# Editing a minibinder against a plant dynein light chain

The target is a dynein light chain from Magnoliopsida.

Target sequence: MEKQVIKYHSPPDHNSPPEHLKLAAIAVNLNIRLRSADMPFALQERALRLTRSFLDSSASRRPNLTLLARSIKKEFDRCYGLAWHCVAGKSFGSFVTHSPGGFVYFSVDSYSILLFKTEVQLISSDPLPACRR

Starting binder sequence: RTTVDIFFADPDDLSIDVDDDGDVTISDGDVTLVSDISTNPTFDLRLPDDQILRIRFRDGRVFVEPLTV

Modelled complex:
Amino acid sequence: MEKQVIKYHSPPDHNSPPEHLKLAAIAVNLNIRLRSADMPFALQERALRLTRSFLDSSASRRPNLTLLARSIKKEFDRCYGLAWHCVAGKSFGSFVTHSPGGFVYFSVDSYSILLFKTEVQLISSDPLPACRR
Amino acid sequence: RTTVDIFFADPDDLSIDVDDDGDVTISDGDVTLVSDISTNPTFDLRLPDDQILRIRFRDGRVFVEPLTV
């Protein structure tokens, strides 16, 4: 097996770069502007990459923002638990109340994306849920 | 509680759709909000004439009320 040569001399072996710097580099590489966030960096990265991938797969036409927002919301529910909400559009005002660590707001191309989580609460009891499984 | 102040450009074309997964989509064609109806969310939507529509989702139903502000 051929040896690969690392091209830079960096002494960061005992400490990795701060995660906010890694995320900022990812955002620049994806051509995305992070506007505001209260979210673990891994989740922020996922949101940015998912959005970029969707927009890049939209061949030379106006992207379907409803499908984008739906894709992000469903992916985050599936991977990180209920309940996520996503807003996508060129221009919107926003003020949201969210679960701690569950908020990201970013711009890509001419669009803004807002993704946030709220706490799941049990729906009021319904006689039907008392049935056996 | 979810509170979102979203400015819709064309409130006469506002659409609300709920899919089989219980996800609700609210859109005017330019701005889209996708949410989870099972969390009983409440959204405050800002209209062009400075009116605010409160949209509440309870027990799989949608309730729309104007706010007097």

All structures and changes in binding described here are computed predictions, not measurements.

## The helix face and the paired strand

Trial 1, Asp23Ile in the binder's second strand, is predicted to be neutral. The aspartate forms salt bridges with target Lys73 and Lys74 but sits near the like-charged Asp77. Isoleucine instead lies against target Arg70 and both lysines, while binder Asp19 loses its bridge to Lys74 and binder Thr25 its hydrogen bond to Arg70. The gains and losses seem to cancel, and the starting design remains the parent sequence, on which the next trial builds.

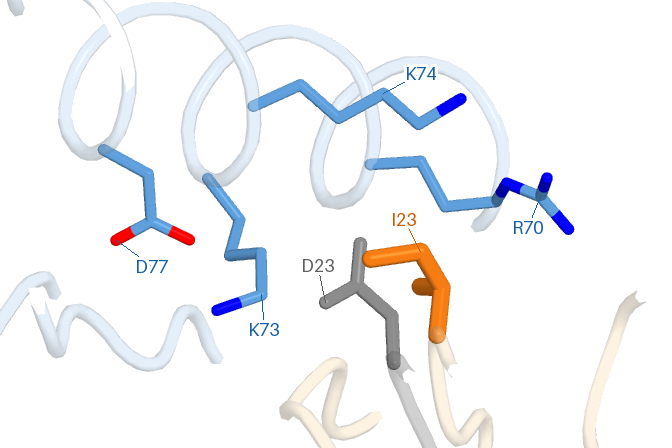
Asp23Ile is shown with the old side chain in gray, the new one in orange, and target Arg70, Lys73, Lys74 and Asp77 in blue. Throughout, dashed lines are the polar contacts of just the one model drawn; only those that persist from model to model count as bonds in the text.

Trial 2 combines Thr3Val, Val4Leu, Val31Met and Thr32Arg, and predicted affinity is lower. In the parent sequence, Val4 contacts target Val96 and Phe116, Val31 meets target Phe92, and Thr32 hydrogen-bonds to target Thr66 and the Ala88 backbone. The edited binder cannot be placed reliably, so its contacts are unknown and no single edit takes the blame.

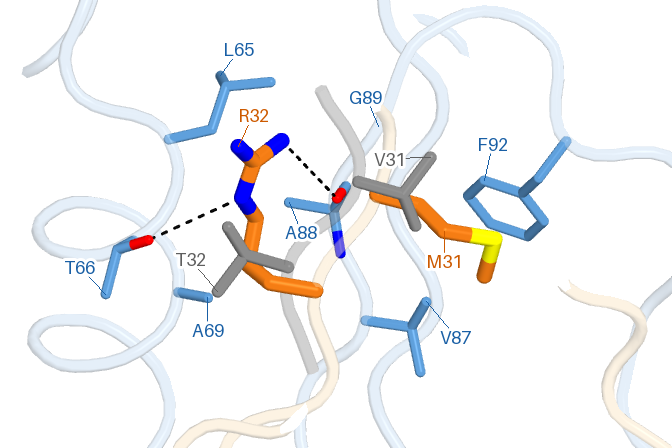
Thr32Arg and Val31Met are shown with target Leu65, Thr66, Ala88 and Phe92.

Trial 3 makes Asp23Ile, Thr32Val, Thr39Ala and Pro41Ala, a set that is predicted to be beneficial. In the binder's third strand, Val32 keeps the backbone bond to target Ala88 and trades the hydrogen bond to Thr66 for nonpolar contact spanning Leu65, Thr66 and Ala88. Binder Ala39 only grazes target Ala83, where threonine rested, and Ala41 comes just within reach of target His85 and Thr118. Since Asp23Ile alone is neutral, Val32 is a plausible contributor, though it is not isolated. All four edits carry forward.

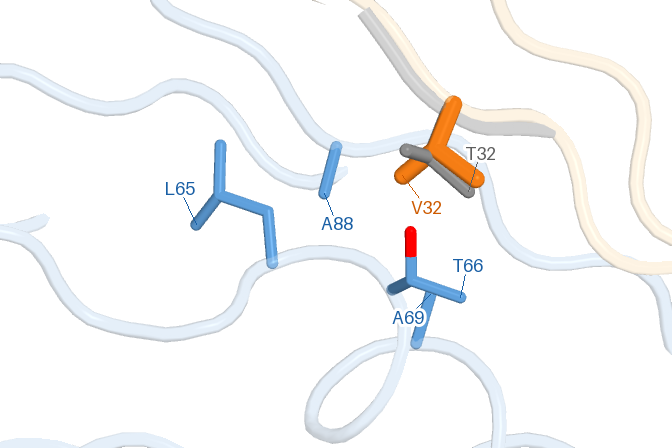
Thr32Val is shown beside target Leu65, Thr66, Ala69 and Ala88.

With Val34Phe, trial 4 is expected to give a much weaker binder. Valine pairs its backbone with target Cys86 and tucks against Ala69, Arg70 and Lys73 of the target helix. The phenylalanine variant yields no trustworthy arrangement of the complex. A compact side chain may suit this spot better than a ring.

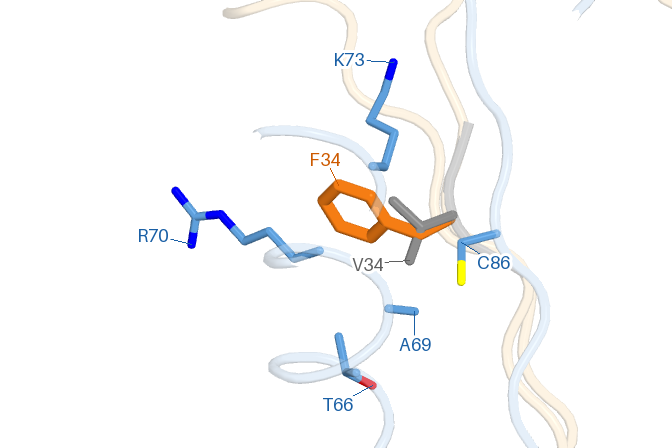
Val34Phe is shown with target Ala69, Arg70, Lys73 and Cys86.

## The target's C-terminal loop and the helix charges

Trial 5, Asn40Ile in the loop after the binder's third strand, is predicted to be strongly beneficial. Asparagine merely brushes target Glu119. Isoleucine lies along target Glu119, Val120 and Gln121, and its backbone hydrogen-bonds to Thr118 and Glu119. The backbones of binder Ala39 and Phe57 also gain bonds to target Gln121. The branched, nonpolar side chain probably holds the two loops close enough for their main chains to pair. Ile40 joins the parent sequence.

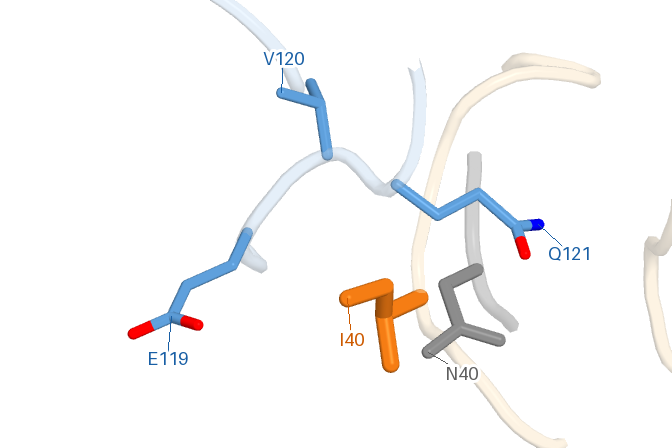
Asn40Ile is shown beside target Glu119, Val120 and Gln121.

Trial 6 pairs Asp19Val with Asp36Ala, and predicted affinity is far lower. In the parent sequence, Asp19 forms a salt bridge with target Arg70, and Asp36 bridges to target Lys73 while resting on Ala83. The replacements keep only glancing contact, and binder Ala39 and Phe57 lose their bonds to target Gln121. A new bridge from binder Asp21 to target Lys74 does not compensate. The basic helix face appears to favor acidic partners, though these edits cannot be separated.

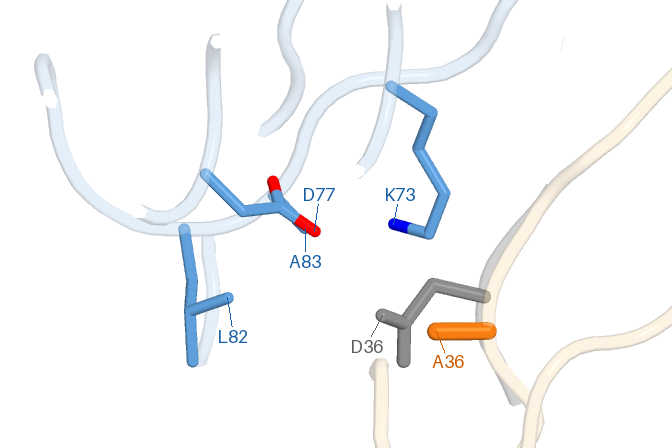
Asp36Ala is shown with target Lys73, Asp77, Leu82 and Ala83.

Trial 7 introduces Arg1Pro, Phe7His, Ile40Asn and Ala41Pro, which together are predicted to be strongly deleterious. Binder His7 keeps phenylalanine's contacts with target Gly93, and binder positions 1 and 41 have little contact to lose. Asn40, however, gives up the backbone bonds to target Thr118 and Glu119, and nearby bonds to Gln121 go too. This resembles trial 5 in reverse, making position 40 the likeliest cause.

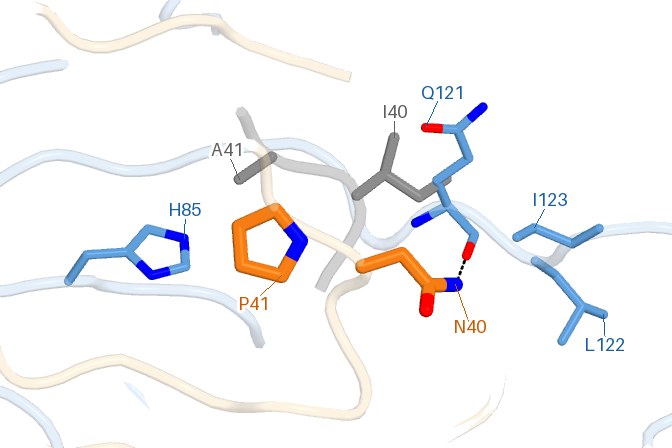
Ile40Asn and Ala41Pro are shown with target His85, Gln121, Leu122 and Ile123, with the old binder superimposed on the new pose.

Trial 8 is Ile40Trp alone, and predicted affinity is lower. Tryptophan preserves the backbone bond to target Glu119 and the contact with Gln121, but loses the bond to Thr118 and the close fit against Glu119 and Val120. Being hydrophobic is apparently not enough here, and isoleucine's shape seems to matter.

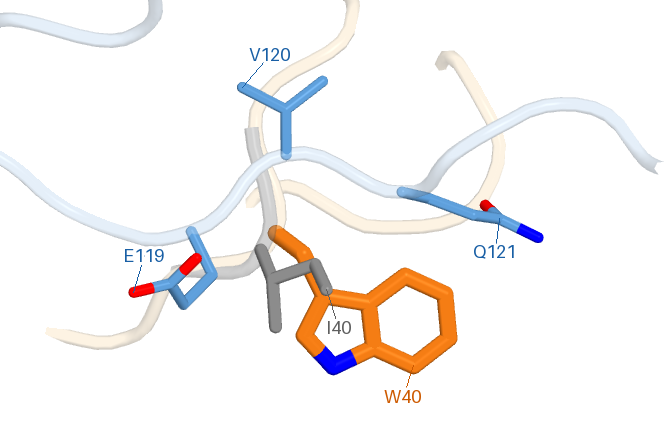
Ile40Trp is shown beside target Glu119, Val120 and Gln121.

## The target sheet and the binder's N-terminal loop

Trial 9, with Thr2Gln, Val34Tyr, Ala41Tyr and Phe43Asp, is expected to produce a far weaker binder. Binder Gln2 adds hydrogen bonds to target Ser99 and Lys117, and Tyr34 retains valine's contacts, so a ring can be accommodated there in this model. In the binder's fourth strand, Tyr41 has no lasting contact, and Asp43 abandons the target His85 and Phe116 surface that phenylalanine covers. Binder Asp19 also loses its bridge to target Arg70. Exchanging an aromatic contact for a charge is plausibly costly, but the other edits may share the blame.

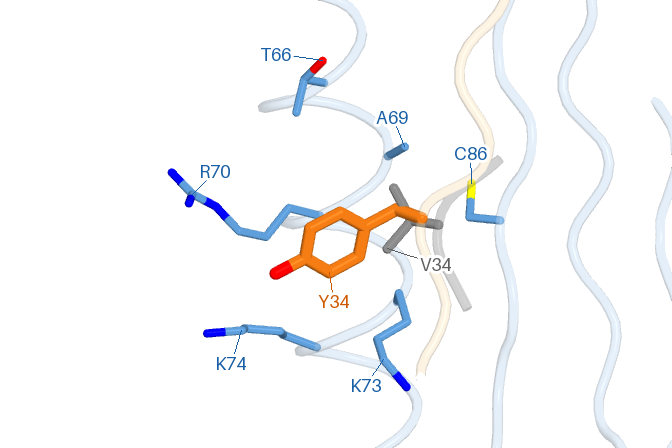
Val34Tyr is shown with target Ala69, Arg70, Lys73 and Cys86.

In trial 10, Asp5Thr leaves predicted affinity essentially unchanged. Either residue in this binder loop forms a main-chain hydrogen bond with target Phe95, which presumably depends little on the side chain. The parent sequence keeps Asp5.

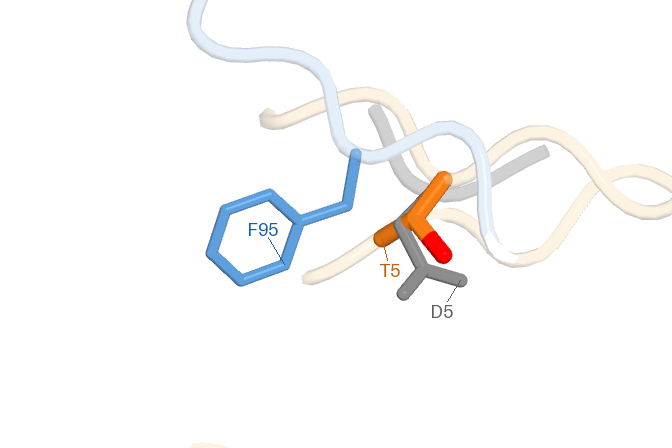
Asp5Thr is shown beside target Phe95.

Trial 11 combines Thr2Arg and Ile40Arg and is predicted to be strongly deleterious. Binder Arg2 keeps contact with target His98 but loses Thr118, while Arg40 only skims the target loop that isoleucine grips. The binder shifts, and its N-terminal loop loses backbone bonds to target Phe95 and Thr97. A long, charged side chain probably substitutes poorly for Ile40, although Arg2 may contribute.

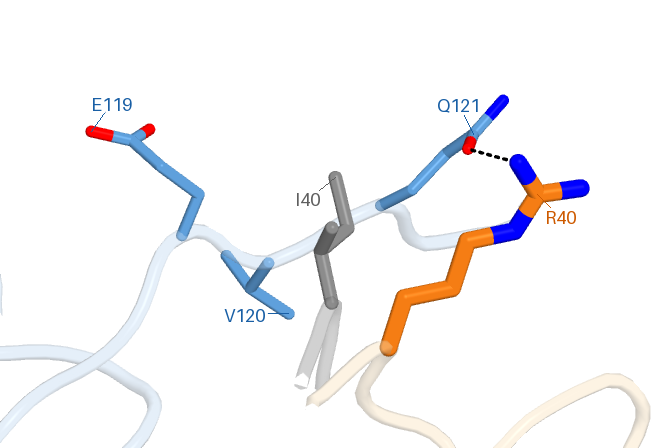
Ile40Arg is shown with target Glu119, Val120 and Gln121.

For trial 12, which makes Val32Ala, Leu33Phe, Phe43Met and Arg58Met, predicted affinity is much lower. Binder Ala32 keeps its backbone bond but no longer fills the space against target Leu65 and Ala88. Met43 loses phenylalanine's hold on target His85 and Phe116, and Met58 loses a faint contact with target Gln121. Binder Phe33 stays on target Val87 and also reaches Phe116, which seemingly cannot offset the losses elsewhere.

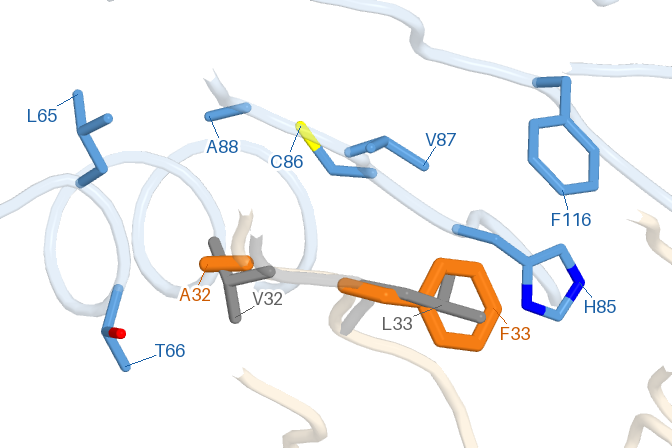
Val32Ala and Leu33Phe are shown with target Leu65, Thr66, Val87, Ala88 and Phe116.

Trial 13, Ile6His with Ser35Tyr, is expected to yield a much weaker binder. Binder position 6 is marginal to the interface with either residue. Tyr35 still lies against target His85 but lacks serine's hydrogen bond to it, and binder Val32 loses its snug contact with target Ala88. The larger ring may disturb how the strand sits, though neither edit is tested alone.

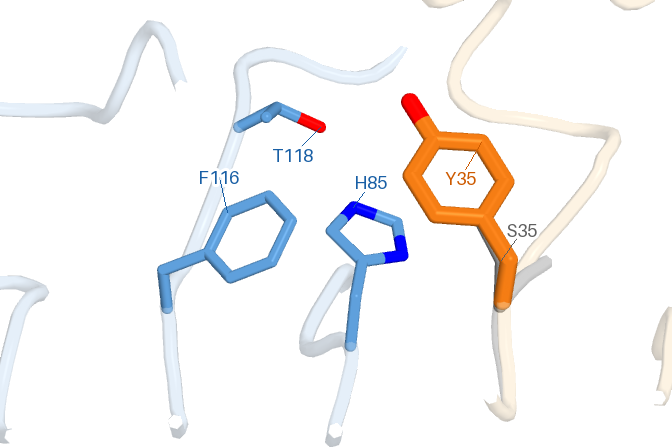
Ser35Tyr is shown beside target His85, Phe116 and Thr118.

## The helix edge and the flanking loops

Trial 14, Ile6Ser with Asp36Glu, is predicted to be beneficial. Binder Ser6 gives up isoleucine's faint contacts with target Val87 and Gly93. Glu36, like aspartate, bridges to target Lys73, rests on Ala83 and remains near Asp77, so the local contacts do not explain the gain. Elsewhere, the binder's N-terminal loop releases target Val96, Thr97 and Thr118 as its fourth strand engages: binder Phe43 meets target Val96, Asp44 pairs its backbone with target Phe95, and Leu45 contacts target Phe92. That exchange may be the reason, but neither edit can be credited alone. Both enter the parent sequence.

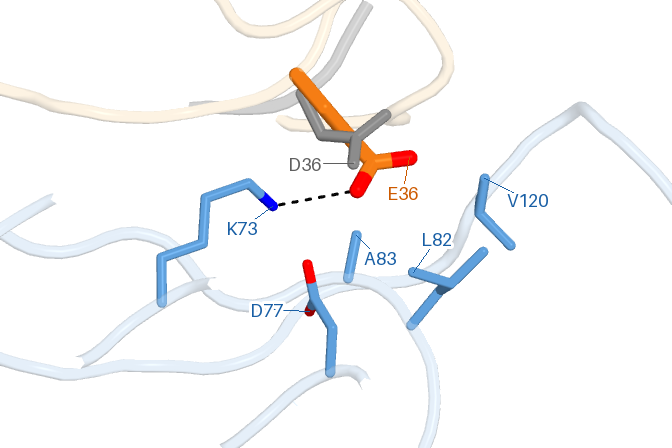
Asp36Glu is shown with target Lys73, Asp77, Leu82, Ala83 and Val120.

Trial 15 makes Asp19Gln and Ala39Trp, and predicted affinity is far lower. Uncharged glutamine cannot keep the salt bridge to target Arg70. Binder Ala39 lightly touches target Ala83, His85 and Thr118 through Val120, whereas tryptophan only grazes Gln121. The binder moves, loosening its Glu36 from target Lys73 and breaking the bond from its Ile40 to target Thr118. Lost charge and added bulk could both contribute.

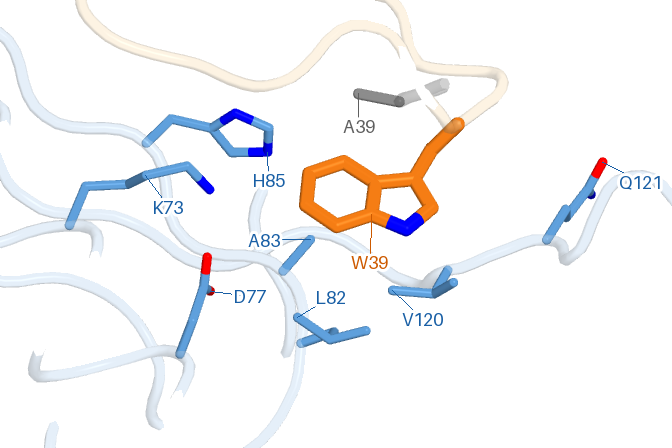
Ala39Trp is shown with target Lys73, Ala83, His85, Val120 and Gln121.

Trial 16, Thr3Arg, is predicted to be neutral. In the current parent sequence this loop position has no persistent contact with the target, and arginine adds none, which probably explains the indifference. The edit is not kept.

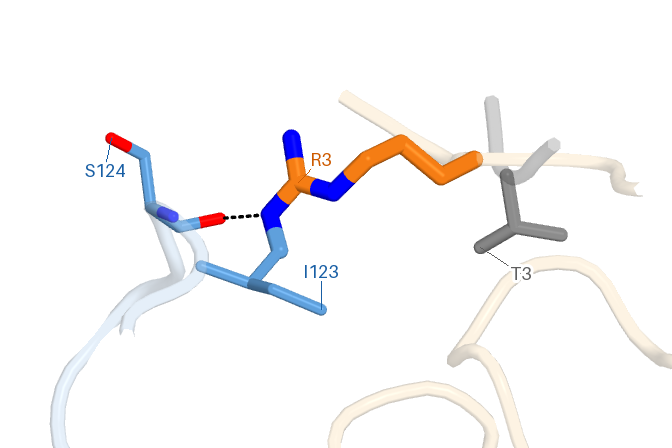
Thr3Arg is shown with target Ile123 and Ser124.

## The whole interface

The best design comes from trial 14 and carries Ile6Ser, Asp23Ile, Thr32Val, Asp36Glu, Thr39Ala, Asn40Ile and Pro41Ala. It is expected to be a much stronger binder than the starting design, and its interface is modelled with confidence.

Final binder sequence: RTTVDSFFADPDDLSIDVDDDGIVTISDGDVVLVSEISAIATFDLRLPDDQILRIRFRDGRVFVEPLTV

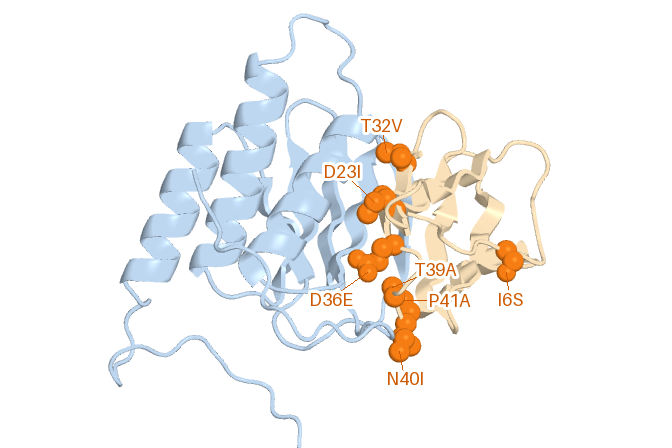
The final complex is shown with the target in pale blue, the binder in pale orange, and side chains that differ from the start as orange spheres.

The predictions favor a binder strand that pairs with target Cys86 and Ala88 and turns compact nonpolar side chains, Val32 and Val34, toward the target helix. Along the same strand, Val31 and Leu33 cover target Phe92 and Val87, and the small, polar Ser35 hydrogen-bonds to target His85. Acids at binder positions 19 and 36 complement target Arg70 and Lys73, while position 23 accepts aspartate or isoleucine.

The clearest single preference is for isoleucine at binder position 40, against target Val120 and Gln121, with backbone bonds to Thr118 and Glu119. The binder's fourth strand completes the interface: hydrophobic Phe43 and Leu45 cover target Val96, Phe116 and Phe92, and the backbones of Asp44 and Arg46 pair with target Phe95 and Gly93.

In the binder, the predictions disfavor phenylalanine at 34 and asparagine or tryptophan at 40. With less certainty, because the edits come in groups, they also argue against arginine at 40, bulky rings at 35 or 39, shrinking Val32, replacing Phe43, and removing the negative charges at 19 and 36.